Designing a minibinder against a bacterial DUF4440 protein

An arginine stands out from one of the strands of the target, a bacterial DUF4440 domain-containing protein, and meets a cluster of acidic side chains on the starting design. Nearby target strands, a helix and several loops receive the last helix and the tail of this 88-residue minibinder. All structures and effects described here are computed by a model, and none is measured.

Target sequence: MEELHEVAAALRAREPLFHREAFGLTREYHERMTESDFWEVGASGRRYSREYIIESLEKRYASLIRTTWYIEDFQCREIAEQNYLVTYTLFQGERLSRRSTIWRRSGSDWKVVYHQGTLVE

Starting binder sequence: GKFNFFFKNFSEEEKKILAKALSSFDDEELEIAKRLLKGNKSFQKALDALKKLAKEVKDNGGKPTDEQQRKIDLLQSYLYSTIWTALR

Here is the predicted structure of the unmutated complex.
């Protein structure tokens, strides 16, 4: 439990995925924090490849405005050795989505394996 | 095509002002965003504000002042970020 608590805190600091600019904004950072076969499904249902997301993040971070957010119900559990599932509810204004991210520990680094959002009406 | 839903009743010059934010998304993304942002009051307000600002620019000879350009940049950034967030 102590180890899982430390893992949960580290991953909580990294979520919501791609909204934690303090960890890095560069293409190099995003390449390091994603597995080579990373992909995701946005809350819209649209599937996104790793390369598409990295390219889109370069454009997003050139933007002057960020949306606000907060999360609730953060949970973290180990699903295999050094692989963790985090789940949470994401609020962006009146927009509500359920999120799941699979993270893999790689030495002192964290790499995202998969992310999925599901829009809640 | 891809700009018609967001730019209803916009002139061609007004559409040019908005194209930067929307050119970053493919046709499927824009169709999804159109559906998801239907009825979003803040997003509609931003579109209305940009339409009004674009008309002011047109009425003043088609070149924005520095203040107008700053407002255009902020609105474009808001539109981009809102669409990006809705898709993700």
């Amino acid at each position: 439990m102590e180890e899982l608590h430390e893992v949960a805190a580290a991953l909580r600091a990294r979520e919501p995925l791609f909204h934690r600019e303090a960890f890095g904004l560069t293409r190099e950072y995003h390449e390091r924090m994603t597995e080579s076969d990373f992909w995701e499904v946005g809350a819209s249902g649209r599937r996104y490849s790793r390369e598409y997301i990295i390219e889109s993040l370069e454009k997003r971070y050139a933007s002057l405005i960020r949306t606000t957010w907060y999360i609730e119900d953060f949970q973290c559990r180990e699903i295999a050795e050094q692989n963790y599932l985090v789940t949470y509810t994401l609020f962006q204004g009146e927009r509500l989505s359920r999120r799941s991210t699979i993270w893999r520990r790689s030495g002192s680094d964290w790499k995202v394996v998969y992310h999925q959002g599901t829009l809640v009406e | 095509g891809k700009f018609n839903f967001f730019f209803k009743n916009f002139s061609e010059e007004e559409k040019k002002i908005l194209a930067k934010a929307l050119s970053s998304f493919d046709d499927e993304e824009l169709e999804i965003a159109k559906r998801l942002l239907k009825g979003n009051k803040s997003f509609q307000k931003a579109l209305d504000a940009l339409k009004k600002l674009a008309k002011e620019v047109k009425d003043n000879g088609g070149k924005p002042t520095d203040e107008q350009q700053r407002k255009i940049d902020l609105l474009q950034s808001y539109l981009y970020s809102t669409i990006w967030t809705a898709l993700r």

Mutations are always in the binder. Each candidate is made from, and compared with, the best design so far, called the template.

The first candidate, Leu74Trp/Ser77Leu, scores below the starting design. Both positions lie in the binder's last helix, where the original residues only graze the target loop from Ser63 to Ile65. Trp74 now rests on target Ile65, and Leu77 on Ala62 and Ser63. The added packing does not explain the decline, and neither mutation can be blamed alone.

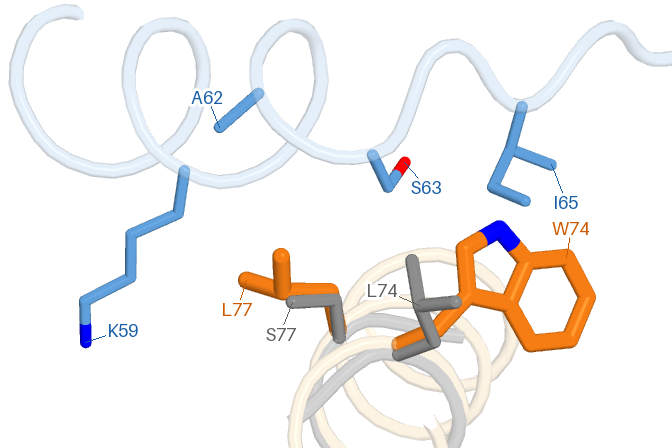
Leu74Trp/Ser77Leu near target Ala62, Ser63 and Ile65, with the old binder laid onto the new pose, old side chains in gray, new ones in orange and target residues in blue. Throughout, dashed lines are the polar contacts of just the one model drawn; the discussion ignores those that don't recur across predictions.

Ser81Glu, further along that helix, is predicted to be advantageous. The serine hydrogen-bonds to target Ser63 and lies against Ile65. Glutamate keeps the Ile65 contact, reaches Arg66, hydrogen-bonds to Thr67 and forms a salt bridge with Arg60. A longer, negatively charged side chain appears to suit this arginine-bearing loop. The candidate becomes the template.

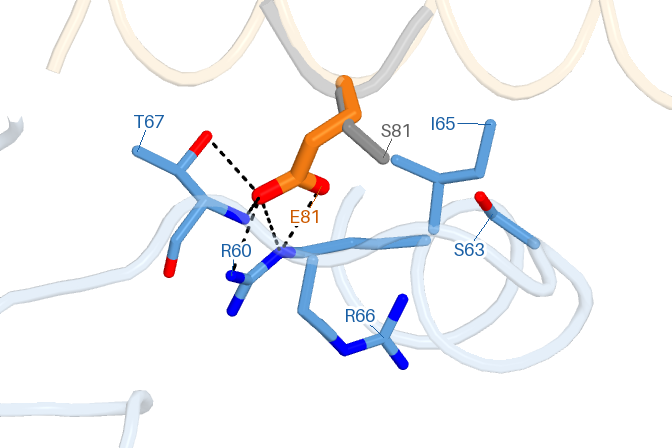
Ser81Glu with target Arg60, Ser63, Ile65, Arg66 and Thr67.

With Trp84Asp/Arg88Tyr, predicted affinity falls sharply. In the template, Trp84 of the last helix lies against target His19, Leu57 and Arg60 and hydrogen-bonds to Ser56, while the terminal Arg88 pairs with target Glu40. The mutant cannot be placed reliably, so its contacts are unknown. Exchanging a broad ring for a small charged group could be costly, but the two mutations cannot be separated.

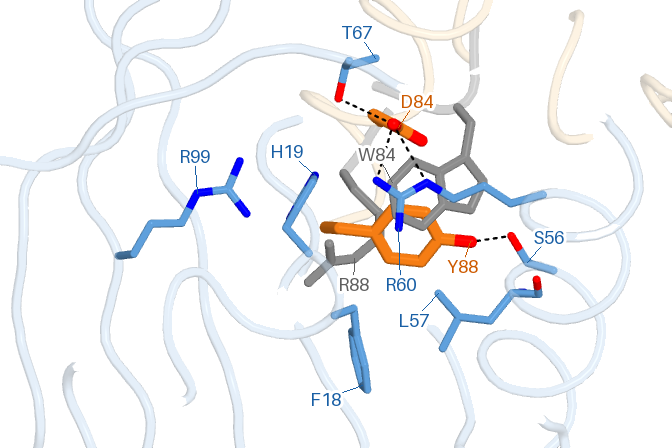
Trp84Asp/Arg88Tyr with target Phe18, His19, Ser56, Leu57, Arg60 and Arg99.

Ser24Ala, in a binder loop, is predicted to be tolerated. Either residue touches target Lys59, suggesting that the hydroxyl matters little. Binder Tyr80 gains a hydrogen bond to the backbone of target Arg60 without evident benefit, and the template stays.

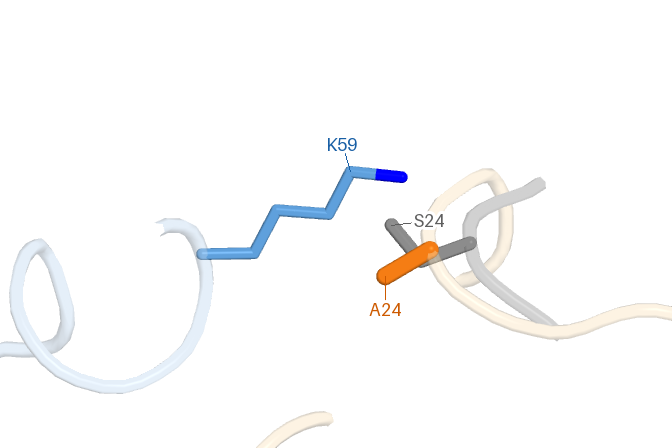
Ser24Ala beside target Lys59.

Arg88His, at the end of the chain, comes out ahead in the prediction. Arginine forms a salt bridge with target Glu40 and touches Phe18, but also brings its positive charge close to target Arg99. Histidine hydrogen-bonds to Glu40, leans on Tyr48 and preserves the backbone bonds to Ala43 and Arg99. Because it is mostly uncharged, it probably relieves repulsion while still giving Glu40 a partner. Although binder Thr85 loses some contacts, His88 joins Glu81 in the template.

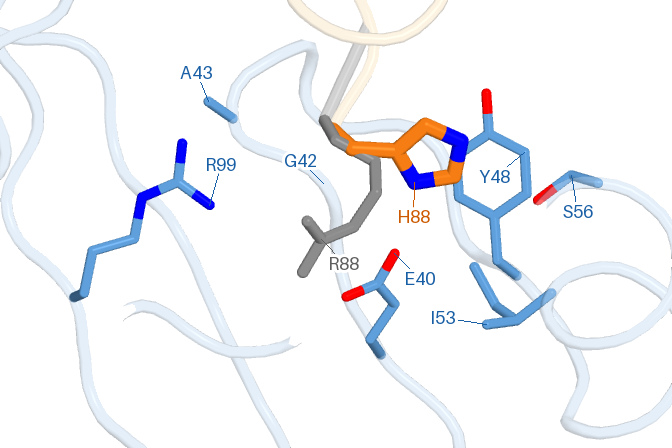
Arg88His among target Glu40, Ala43, Tyr48 and Arg99.

Gln76Arg leaves predicted affinity essentially unchanged. Neither side chain makes a lasting contact from this position in the last helix. Elsewhere, binder Asp26 trades its salt bridge with target Arg46 for a hydrogen bond to Tyr52, with no net effect, and the mutation is not kept.

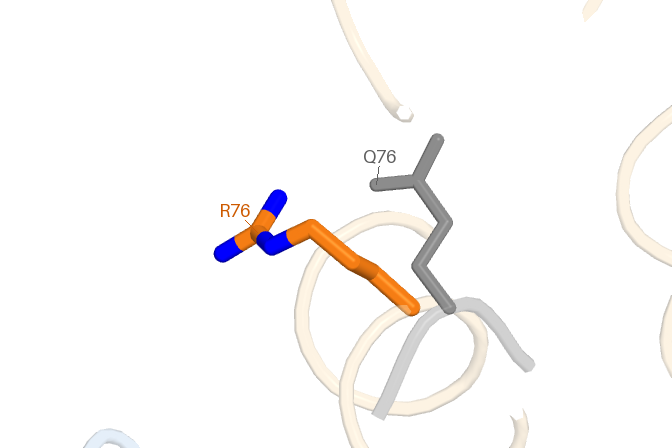
Gln76Arg, with no target residue near enough to be drawn.

Thr85Ile, near the end of the same helix, is level with the template in silico. Side-chain packing shifts from target Thr67 to Gln92, while the backbone hydrogen bond to Arg95 persists. The threonine hydroxyl seems dispensable when a similarly branched residue takes its place, but Thr85 stays.

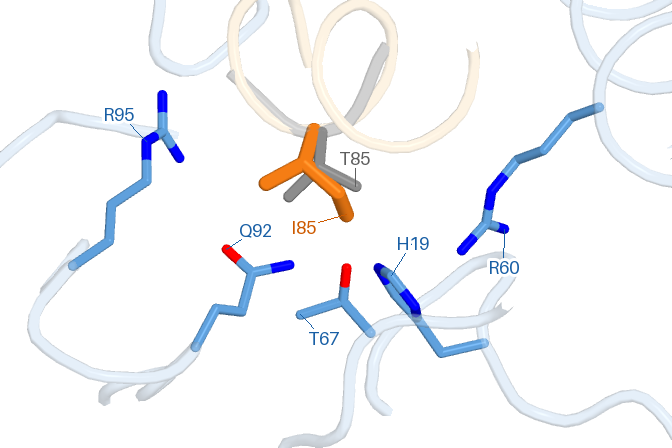
Thr85Ile with target Thr67, Gln92 and Arg95.

Leu87Phe is predicted to be severely damaging. Leu87 closes the last helix and engages target Ser44 through its backbone. Phenylalanine retains that bonding, presses against Ser44 and adds a backbone bond to target Ala43, but binder His88 loses its own bond to Ala43, and Glu29 no longer rests on target Tyr52. The larger ring may disturb the seating of the tail.

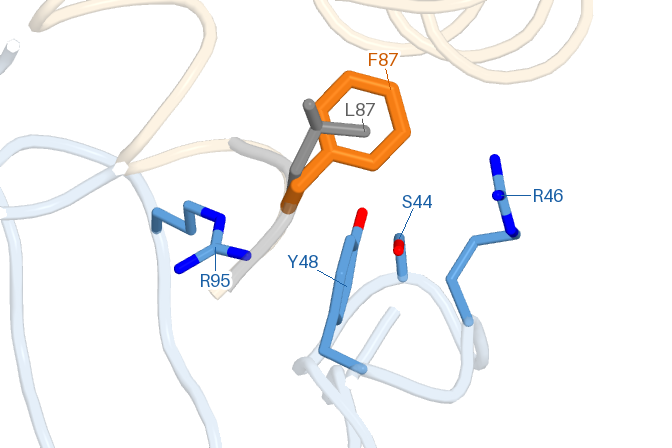
Leu87Phe near target Ser44, Arg46, Tyr48 and Arg95.

Arg35Lys/Lys45Ala makes no appreciable difference to the prediction. These positions, in the binder's third and fourth helices, have no persistent target contact before or after mutation, which probably explains the result. The template is retained.

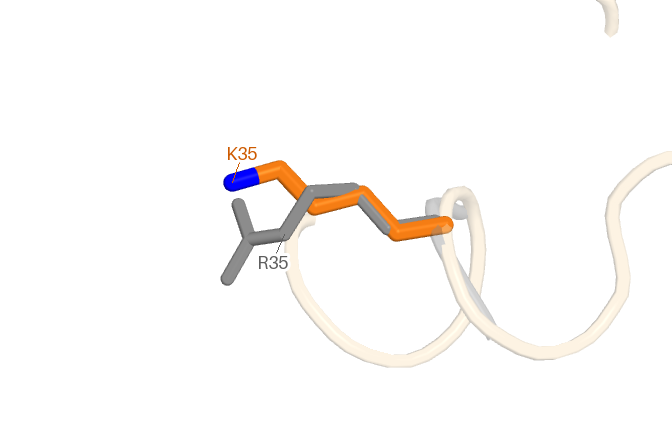
Arg35Lys, with no target residue within drawing range.

Tyr80Asn scores far below the template. From the last helix, tyrosine hydrogen-bonds to the backbone of target Ser56 and lies along Lys59 and Arg60. The shorter asparagine only brushes Lys59, Arg60 and Ser63, and binder Asp26 and Glu29 also lose their hold on target Arg46. The ring probably supplies both a surface for the long stems of lysine and arginine and the reach to place its hydroxyl.

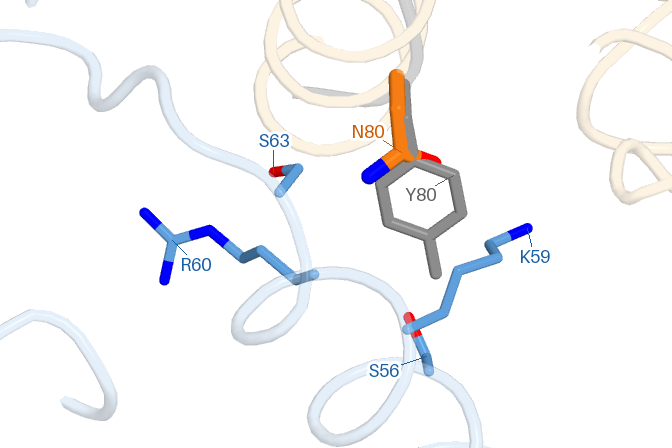
Tyr80Asn with target Ser56, Lys59, Arg60 and Ser63.

Leu74Tyr is neutral in the prediction. The ring makes fuller contact with target Ile65 than leucine does, while binder Ser77 slips away from target Ser63. As with the earlier tryptophan, more packing here brings no gain, and Leu74 remains.

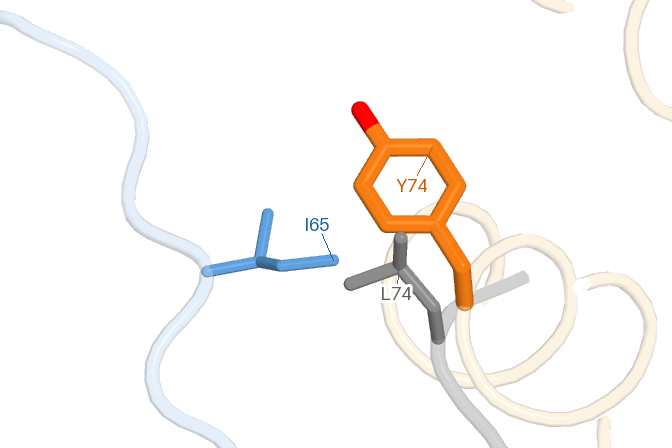
Leu74Tyr beside target Ile65.

Asp26Glu, in the loop before the third helix, is also predicted to be tolerated. The salt bridge with target Arg46 survives, and the longer side chain additionally touches Tyr52. Either acid seems to serve, and the template keeps aspartate.

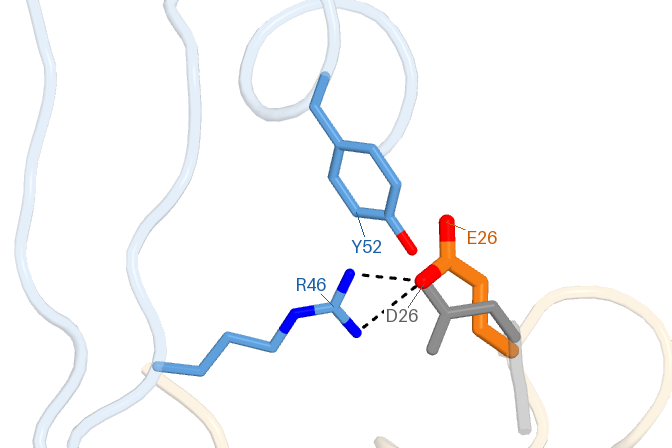
Asp26Glu with target Arg46 and Tyr52.

For Ser77Gln, predicted affinity holds steady. Both side chains lie against target Ser63 and Ile65, and binder Thr85 regains a hydrogen bond to target Thr67. The position evidently has room for a longer polar residue, but the mutation is not carried forward.

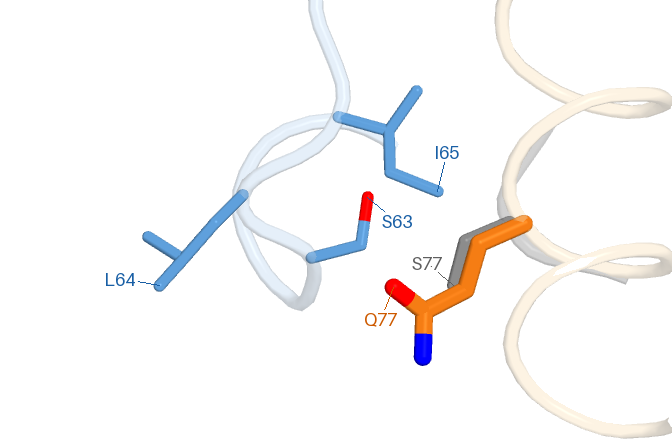
Ser77Gln against target Ser63, Leu64 and Ile65.

Thr85Tyr underperforms in silico. Where threonine rests on target Thr67, tyrosine packs against and hydrogen-bonds to His19, Arg60 and Thr67. However, binder Glu81 loses its contact with target Ile65 and its bond to the Thr67 backbone. Since the smaller isoleucine is tolerated, the ring may be intruding on space that Glu81 uses. New contacts can come at a neighbor's expense.

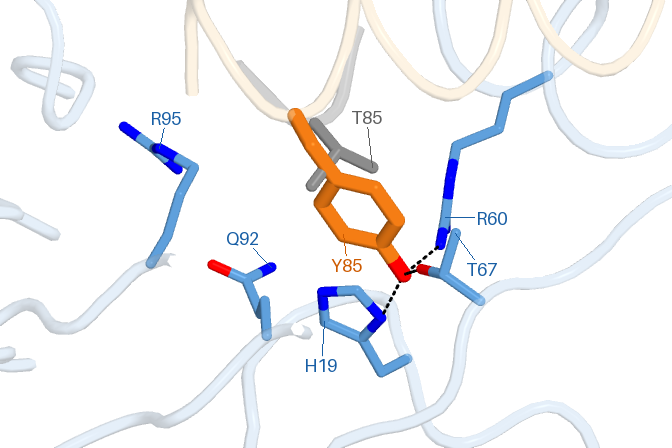
Thr85Tyr among target His19, Arg60, Thr67, Gln92 and Arg95.

Predicted affinity rises with Ser24Ala/Glu29Asp. Ala24 touches target Ser56 as well as Lys59. In the third helix, Asp29 keeps the glutamate's hydrogen bonds to target Tyr48 and Tyr52 and turns simple packing on Arg46 into a salt bridge. Binder Ser23 and Asp26 gain hydrogen bonds to target Lys59 and Tyr52, respectively, although the last helix sheds some packing. Ser24Ala alone was neutral on an earlier template, which points toward the shorter acid, but Glu29Asp is never tested alone. Both mutations enter the template.

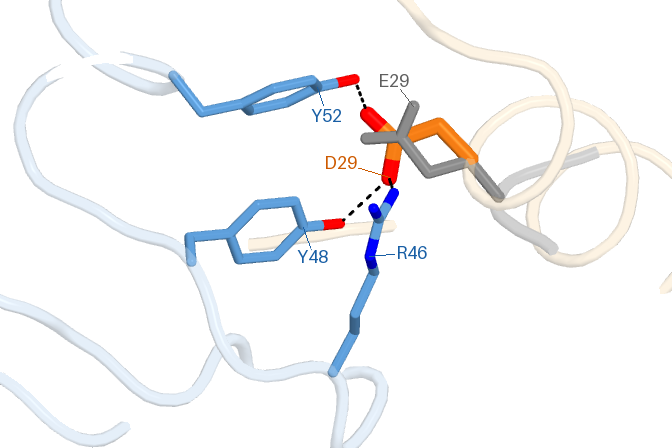
Glu29Asp with target Arg46, Tyr48 and Tyr52.

Gln76Arg, made on this new template, again leaves the prediction about the same. Glutamine now touches target Tyr61, whereas arginine finds no regular partner. That contact appears to contribute little, and Gln76 stays.

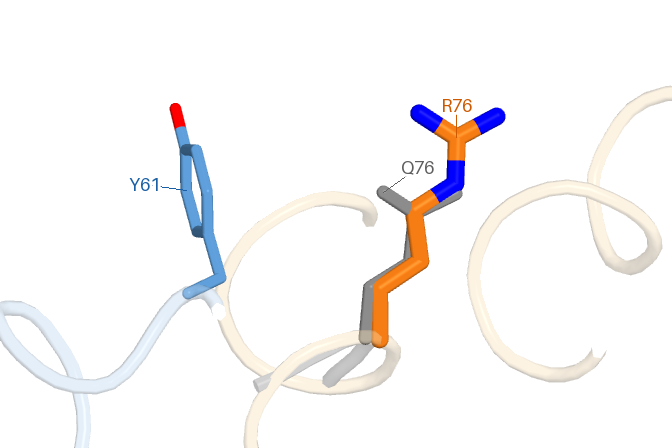
Gln76Arg near target Tyr61.

Tyr78Trp/Glu81Asn comes out behind in the prediction. Either ring at position 78 of the last helix rests on target Ile65. Asn81 offers target Arg60 a hydrogen bond in place of a salt bridge and no longer touches Thr67, while binder Ser23 and Asp26 lose recently gained hydrogen bonds. Losing the charge is a plausible cause, consistent with the benefit of Ser81Glu, although the tryptophan may contribute.

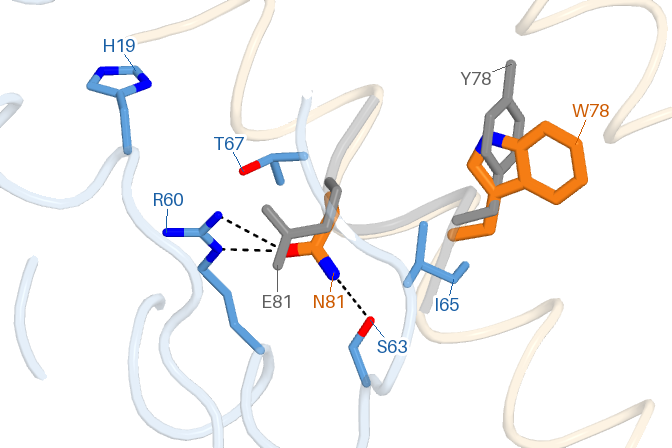
Tyr78Trp/Glu81Asn with target His19, Arg60, Ser63, Ile65 and Thr67.

The best design overall carries Ser24Ala/Glu29Asp/Ser81Glu/Arg88His. It scores far above the starting design in the prediction, and its interface is modelled with confidence.

Final binder sequence: GKFNFFFKNFSEEEKKILAKALSAFDDEDLEIAKRLLKGNKSFQKALDALKKLAKEVKDNGGKPTDEQQRKIDLLQSYLYETIWTALH

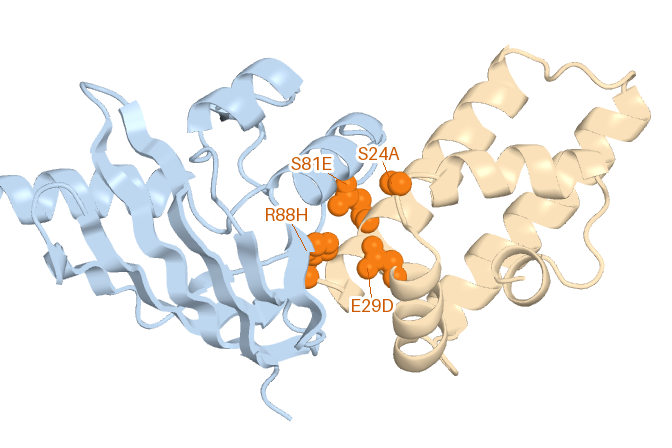
The final complex, with the target in pale blue, the binder in pale orange and side chains that differ from the start as orange spheres.

Against this target, the predictions favor acids facing its arginines: glutamate at binder position 81 for Arg60, and the cluster at 26, 28 and 29 for Arg46. Either acid serves at 26, while aspartate at 29, together with alanine at 24, is preferred. They also favor tyrosine at 80, against target Ser56 and Arg60, and retaining tryptophan at 84, against Phe18 and Leu57, although the latter is changed only alongside another mutation.

At the tail, the binder backbone bonds to target Ala43, Ser44, Arg95 and Arg99. The favored side chains are a compact, branched one at 85, leucine at 87, and histidine at 88, which reaches Glu40 without placing a full positive charge beside Arg99. The predictions argue against aromatic rings at 85 or 87, a short polar residue at 80 and loss of the acid at 81, and they show no reward for added bulk at 74 or 77.